Minibinder variants against a Streptomyces restriction endonuclease

The helical site on this Streptomyces restriction endonuclease mixes two kinds of chemistry: leucines and other nonpolar residues lie among arginines and acidic side chains. A binder has to cover the greasy surface without leaving nearby charges cut off from both water and a partner.

Target sequence: MSDTHVVLHDPDGRIEAKLPLDRRSHECLVKAVLAWGSDPCLRAADYHQIALQLTGAARAVAHDARAIAHRLPDRHPARALADLVLEDTERRLTTPPRGTVRCVQGRALLVRTLYERLDRLTEARPRSRPTPVRTAQGHRRLRPEPRPPRPSPLREAGPPHGNPALTAHWAKRASEALDVDETD

Starting minibinder: SSEPARSLERTAEKLFALADLGDPEIAEEALRVGEDYFKFLPPEDDEELAERIEEVLEELRRRR

A model of the two together, with the target as the first chain:
């Protein structure tokens, strides 16, 4: 099922609204953007679109991170670090994204930091209820822990700016900007 | 619309407080978060804020 192109022809956004948060697409875009060694000299409109994707990603990750953090005690160190990053995320994201390489790279670092906080929070969150009957051993990961569907009820239109197909598109475009660096 | 400098200083104070908790793993994470985060915080044309950020980053590195 390699139909990522379907999203480019989904003007109503109905297919995209059903897609879960795609961490892989976010991390691909972040990795590509942070790999730029110098300004790839894209157009301001391209930087603006990439910043919009990164902004939507940051909001989606922040939403999930906030949900976990609120279950931890206020003084738990993982929560304290996450609250700091989340508070600053809210302040940064009230400013519209700019069509500049600096804004894009800053938003990419923000998404990376948010994912790091999400992972630390997941490690620290209160114990799950006891596993029903599974032995505590015997299998090193009876099932890999896939990203479960996001727990938040989906907003009416899905992520505001973090469409996974668009994110993957811009990750590809950002990676191609490294190749243009070779002149032509 | 409070000034970004006040927001930066409040955030820096929280990072320093976390670094001072005496838990080495949390201190290291707080300093790394500070380095990544403050590096791209300021608007492009705010030289005062840029100087403050460099000072905060130097202090975070010193506390390593």
């Amino acid at each position: 099922m390699s139909d990522t192109h379907v999203v480019l022809h989904d003007p109503d956004g109905r297919i995209e609204a059903k897609l879960p948060l795609d961490r892989r697409s976010h991390e691909c875009l972040v990795k590509a953007v942070l790999a730029w060694g110098s300004d790839p000299c894209l157009r301001a409109a391209d930087y603006h679109q990439i910043a919009l994707q990164l902004t939507g990603a940051a909001r989606a990750v922040a939403h999930d991170a906030r949900a976990i953090a609120h279950r931890l005690p206020d003084r738990h160190p993982a929560r304290a670090l996450a609250d700091l990053v989340l508070e600053d995320t809210e302040r940064r994201l009230t400013t519209p994204p700019r069509g500049t390489v600096r804004c894009v790279q800053g938003r990419a670092l923000l998404v990376r930091t948010l994912y790091e906080r999400l992972d630390r929070l997941t490690e620290a969150r209160p114990r799950s209820r006891p596993t029903p009957v599974r032995t505590a051993q015997g299998h090193r990961r009876l099932r890999p822990e896939p990203r479960p569907p996001r727990p938040s009820p989906l907003r009416e239109a899905g992520p505001p700016h973090g469409n996974p197909a668009l994110t993957a598109h811009w990750a590809k475009r950002a990676s191609e900007a490294l190749d243009v660096d070779e002149t032509d | 619309s409070s000034e970004p400098a006040r927001s930066l200083e409040r955030t820096a104070e929280k990072l320093f407080a976390l670094a001072d908790l005496g838990d080495p793993e949390i201190a290291e994470e707080a300093l790394r978060v500070g380095e990544d985060y403050f590096k791209f915080l300021p608007p492009e044309d705010d030289e005062e804020l840029a100087e403050r950020i460099e000072e905060v980053l130097e202090e975070l590195r010193r506390r390593r």

The structures and binding effects here are computational judgments from modelled interfaces, not measurements. Positions 1 to 64 refer to the binder, and all higher numbers to the target. Each variant is built on the working design, the best so far, and compared with it.

Variant 1. E29->K and Y37->H alter the binder's second helix, where E29 forms a salt bridge with target R117 and rests against R120, and Y37 lies on D88. When both swaps are introduced, the predicted complex is weaker, so neither is kept. The binder cannot be placed reliably. Lysine may be repelled by the arginines, though its effect cannot be separated from the histidine's.

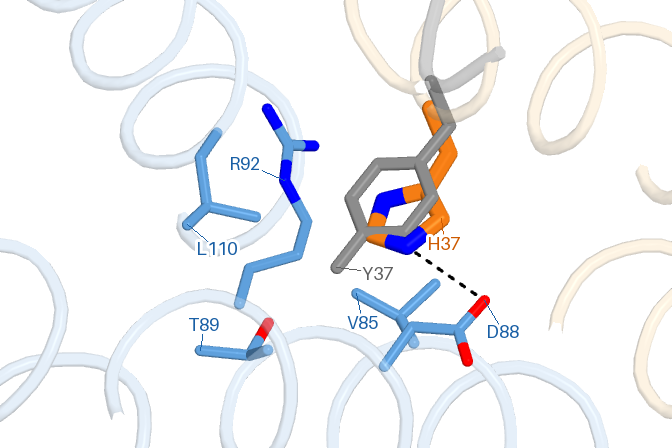
Y37->H near target D88, R92 and L110, with the old side chain gray, the new one orange and target residues blue. Only one of the repeated predictions is pictured each time, with dashes for its possible hydrogen bonds; the text counts only contacts that most of the models share.

Variant 2. T11->Y enlarges a first-helix residue that touches target L84. With tyrosine present, the binder's hold is expected to tighten, and this becomes the working design. Y11 meets both L84 and D88, suggesting that the ring covers surface beyond threonine's reach.

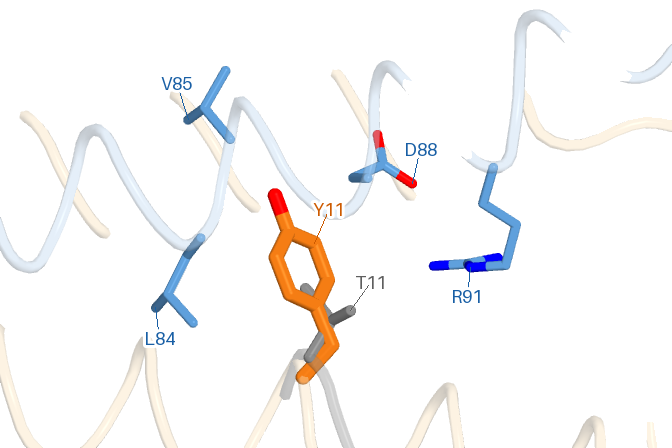
T11->Y beside target L84, D88 and R91.

Variant 3. L15->E replaces a first-helix leucine lying against target L84, while E29->R reverses a charge paired with R117 and R120. The computed binding outlook is strongly negative, and both are dropped. No dependable binding geometry emerges. A charge on the nonpolar patch and an arginine facing arginines could each be costly.

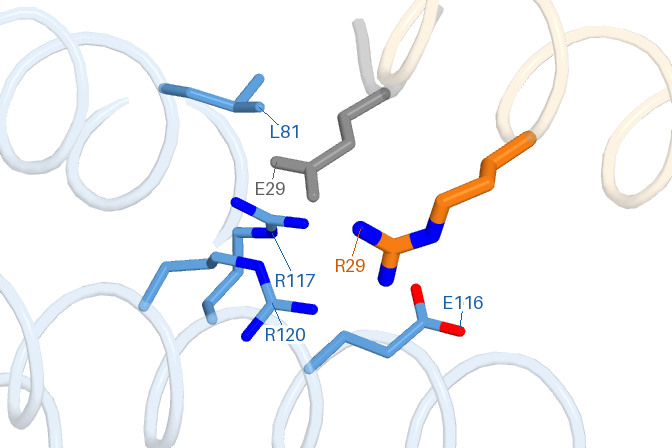
E29->R overlaid on the earlier pose, near target R117 and R120.

Variant 4. L15->F and V33->I enlarge two nonpolar residues: L15 touches target L84, and V33, on the second helix, touches L81 and T113. The modelled interaction suffers, so the working design stands. F15 still meets L84, while I33 keeps the valine's partners and adds R117. These contacts do not explain the loss.

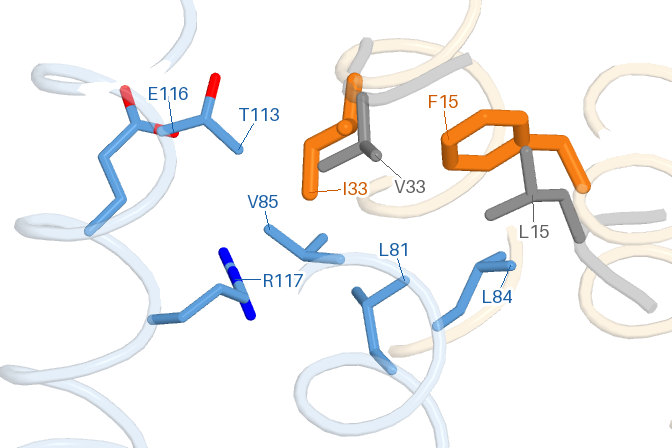
V33->I and L15->F with target L81, L84, T113 and R117.

Variant 5. Y11->E, E25->D and V33->L come together. Y11 covers target L84 and D88, E25 on the second helix grazes R120, and V33 meets L81 and T113. Computed against the working design, the outcome is strongly negative for binding, and the set is discarded. E11 pairs with R91 but sits near the like-charged E87, D25 has no lasting contact, and L33 touches L81 and V85. Losing the tyrosine's packing is one plausible cause.

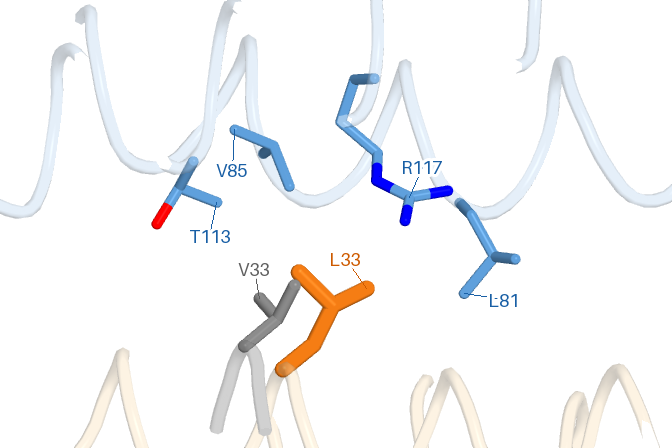
V33->L among target L81, V85 and T113.

Variant 6. E29->I removes the carboxylate that pairs with target R117 and R120. When it is introduced, the predicted complex is much weaker, so E29 stays. The model settles on no convincing arrangement. As a lone swap, this points to the charge pairing as an anchor that a hydrocarbon cannot replace.

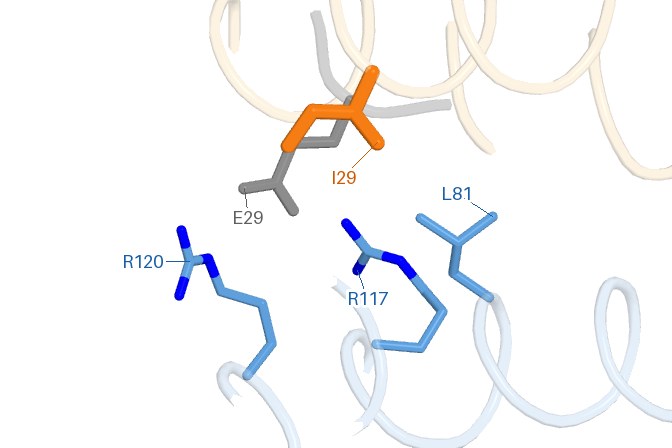
E29->I overlaid on the earlier pose, with target L81, R117 and R120.

Variant 7. V33->F puts an aromatic ring where valine contacts target L81 and T113. With this swap, the binder's hold is expected to loosen sharply, and valine is retained. The binder's placement becomes uncertain. Perhaps the ring fits poorly among its present neighbours, but there are no trustworthy contacts to show it.

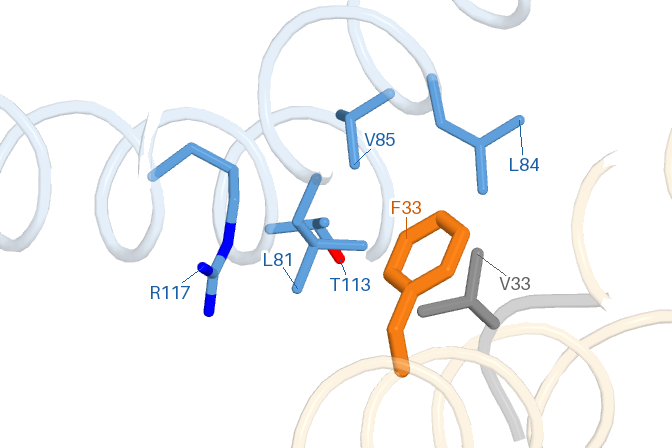
V33->F near target L81, L84, V85 and T113.

Variant 8. A30->L, R32->N and Y37->H all lie on the second helix. A30 and R32 only brush target L81 and E116, respectively, while Y37 hydrogen-bonds to D88 and leans on D88 and R92. The predicted binding outlook is negative, and none is carried forward. The binder shifts: L30 rests on L81, and N32 has no stable partner. H37 keeps the D88 contacts, touches L110 and T113, and makes a backbone hydrogen bond with R92. The shift may offset these gains, but no single swap can be blamed.

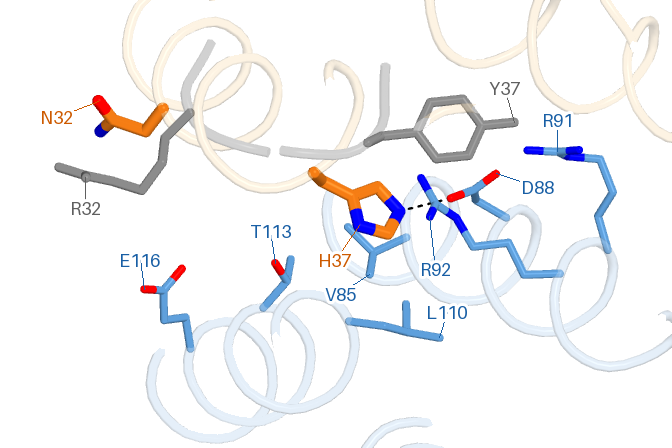
Y37->H and R32->N with target D88, R92, T113 and E116.

Variant 9. S7->I changes a first-helix residue that skims target R91, while D36->S and F40->A trim the second helix. D36 pairs with R112 and touches L109, and F40 covers Q105, G106 and L109. The modelled interaction benefits, and all three enter the working design. I7 lies along R91, whereas S36 and A40 make only glancing contacts. Elsewhere, binder L18 reaches P77, V33 reaches R117, and E44 gains a salt bridge with R102. These additions may outweigh what is lost.

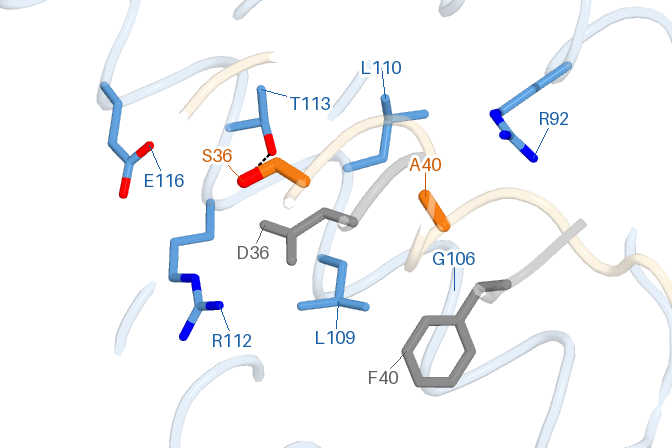
F40->A and D36->S near target G106, L109, R112 and E116.

Variant 10. A40->F restores the ring where alanine scarcely reaches target R92 and L109, and P42->A changes a loop residue that grazes R102. Computed against the working design, the outcome is positive for binding, and both are kept. F40 covers R102, Q105, G106 and L109, and both new residues make backbone hydrogen bonds with R102. The ring probably fills space, while removing proline may let the loop adjust.

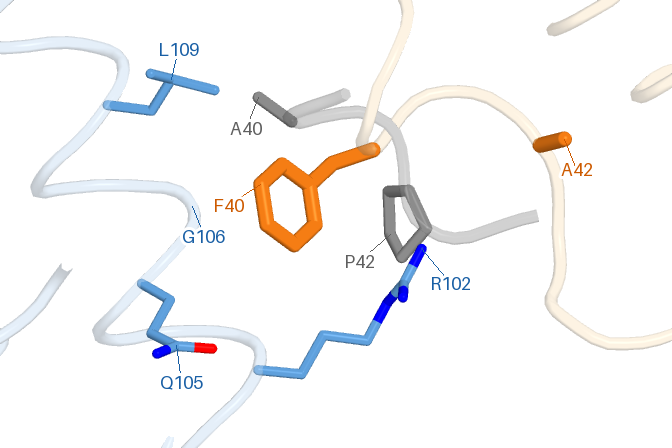
A40->F and P42->A by target R102, G106 and L109, with the old binder overlaid on the new pose.

Variant 11. E29->M and S36->L make two polar positions greasy. E29 pairs with target R117 and touches R120, and S36 now sits against L109 and T113. When both are introduced, the predicted complex is much weaker, and they are set aside. No reliable pose is found. As with E29->I, the missing salt bridge is a likely cause, leaving the leucine's effect unknown.

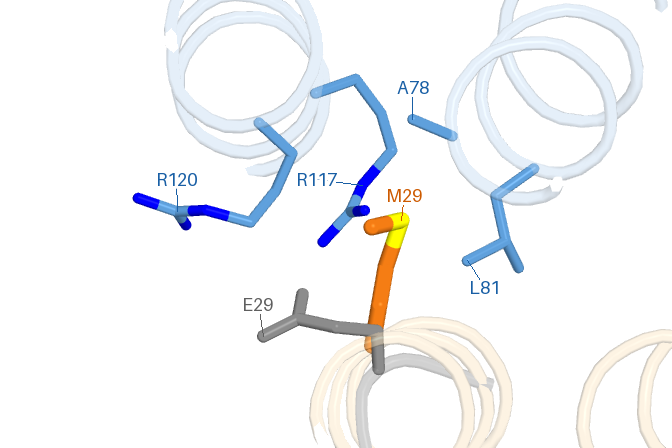
E29->M overlaid on the earlier pose, near target L81, R117 and R120.

Variant 12. V33->W and Y37->H change residues one helical turn apart. V33 contacts target L81, V85 and R117, while Y37 lies on D88 and hydrogen-bonds to D88 and R91. Provided both are present, the binder's hold is predicted to tighten greatly, and the pair joins the working design. W33 spans L84, V85 and D88. H37 hydrogen-bonds to R92 and T113 and nestles against L109 and L110. Binder Y11 gains a hydrogen bond to D88, K39 a backbone hydrogen bond with R102, and F40 a contact with R92, while E29 leaves R120. The smaller histidine may make room for tryptophan near D88, which could explain why Y37->H and a ring at 33 fare differently in earlier variants.

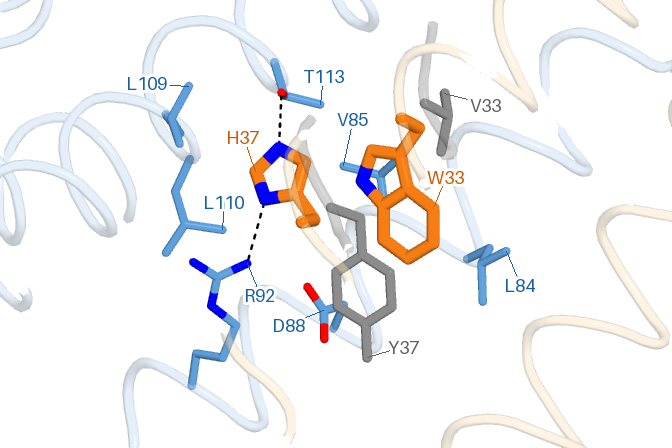
V33->W and Y37->H with target L84, V85, D88, R92 and T113.

Variant 13. I26->L reshapes a second-helix contact with target P77, and W33->K replaces the ring spanning L84, V85 and D88. The modelled interaction suffers badly, so neither is adopted. The bound arrangement is no longer well defined. A flexible, charged lysine is probably a poor cover for this largely nonpolar patch, though I26->L may contribute.

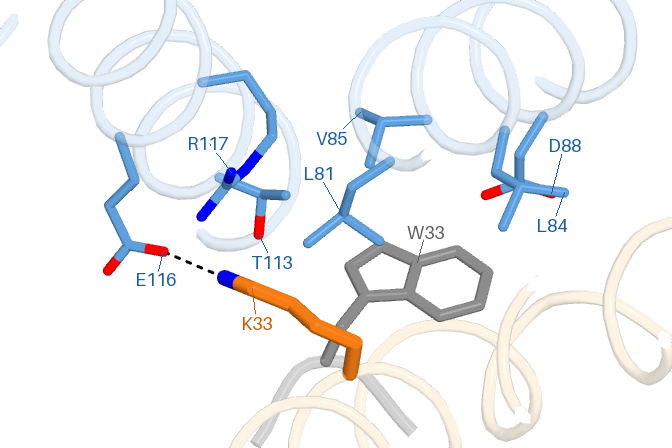
W33->K near target L81, L84, V85 and D88.

Variant 14. F40->Q puts an amide in place of the ring touching target R92, R102, G106 and L109. Computed against the working design, the outcome is negative for binding, and F40 stays. Q40 retains only R92. Binder H37 gains packing with T113 but loses its R92 hydrogen bond and L110 contact, and E44 no longer leans on R102. In this setting, the ring appears to support its neighbours' contacts too.

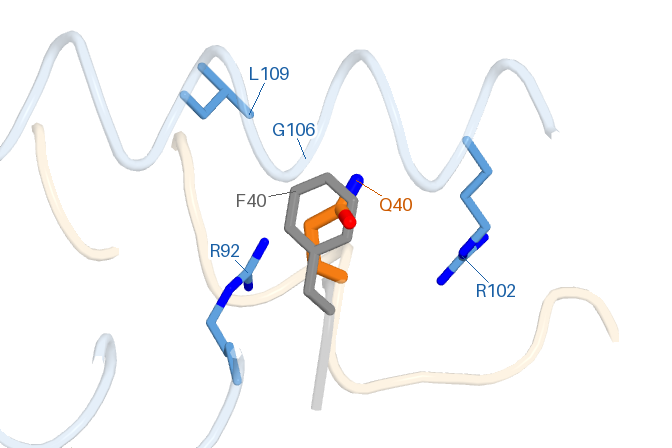
F40->Q with target R92, R102, G106 and L109.

Variant 15. Y11->K, F16->I and H37->I span both helices. Y11 covers target L84 and D88 and hydrogen-bonds to D88 and R91, while F16 has no consistent target contact. H37 hydrogen-bonds to R92 and T113 and touches L109 and L110. The computed binding outlook is strongly negative, and all three are dropped. The model cannot seat the binder with confidence. Losing two rings that both pack and hydrogen-bond is a plausible cause, and F16->I might also disturb the binder's fold.

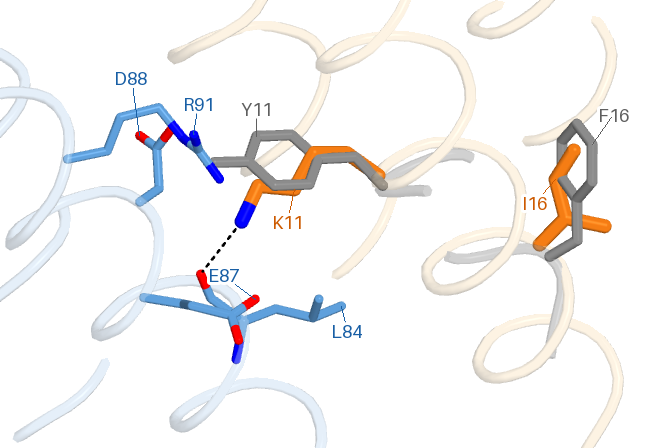
Y11->K and F16->I with target L84, E87, D88 and R91.

The best design overall is variant 12, which carries S7->I, T11->Y, V33->W, D36->S, Y37->H and P42->A. Its interface is confidently modelled, and its predicted binding ranks far above the start's.

Final sequence: SSEPARILERYAEKLFALADLGDPEIAEEALRWGESHFKFLAPEDDEELAERIEEVLEELRRRR

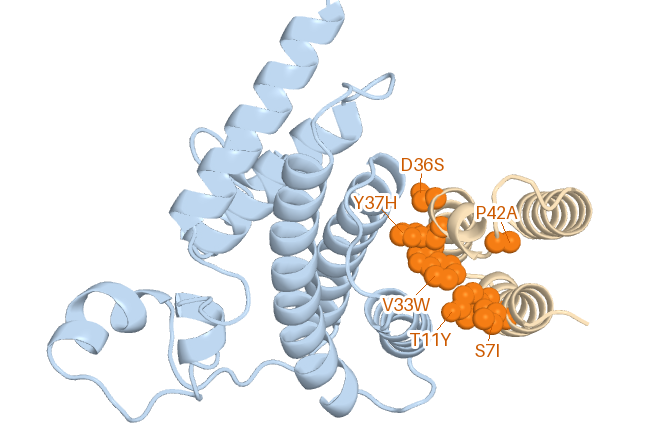
The final complex, with the target pale blue, the binder pale orange and side chains that differ from the start as orange spheres.

The predictions favor nonpolar cover for target P77, A80, L81, L84 and V85, supplied by binder L15, L18, L21, I26 and W33. Where that patch meets polar residues, they favor rings that also hydrogen-bond: tyrosine at 11, and histidine at 37 when paired with tryptophan at 33. Phenylalanine at 40 suits the surface around target G106 and L109, with the adjoining binder loop engaging R102.

Among the charges, glutamate at 29 facing target R117 has the strongest support. Binder R10 and K14 also pair with E87, R32 with E116, and E44 with R102. The predictions argue against nonpolar or positive residues at 29, glutamine at 40, and phenylalanine at 33 alongside Y37. They also disfavor charges at 11, 15 and 33, although that evidence comes only from combined swaps.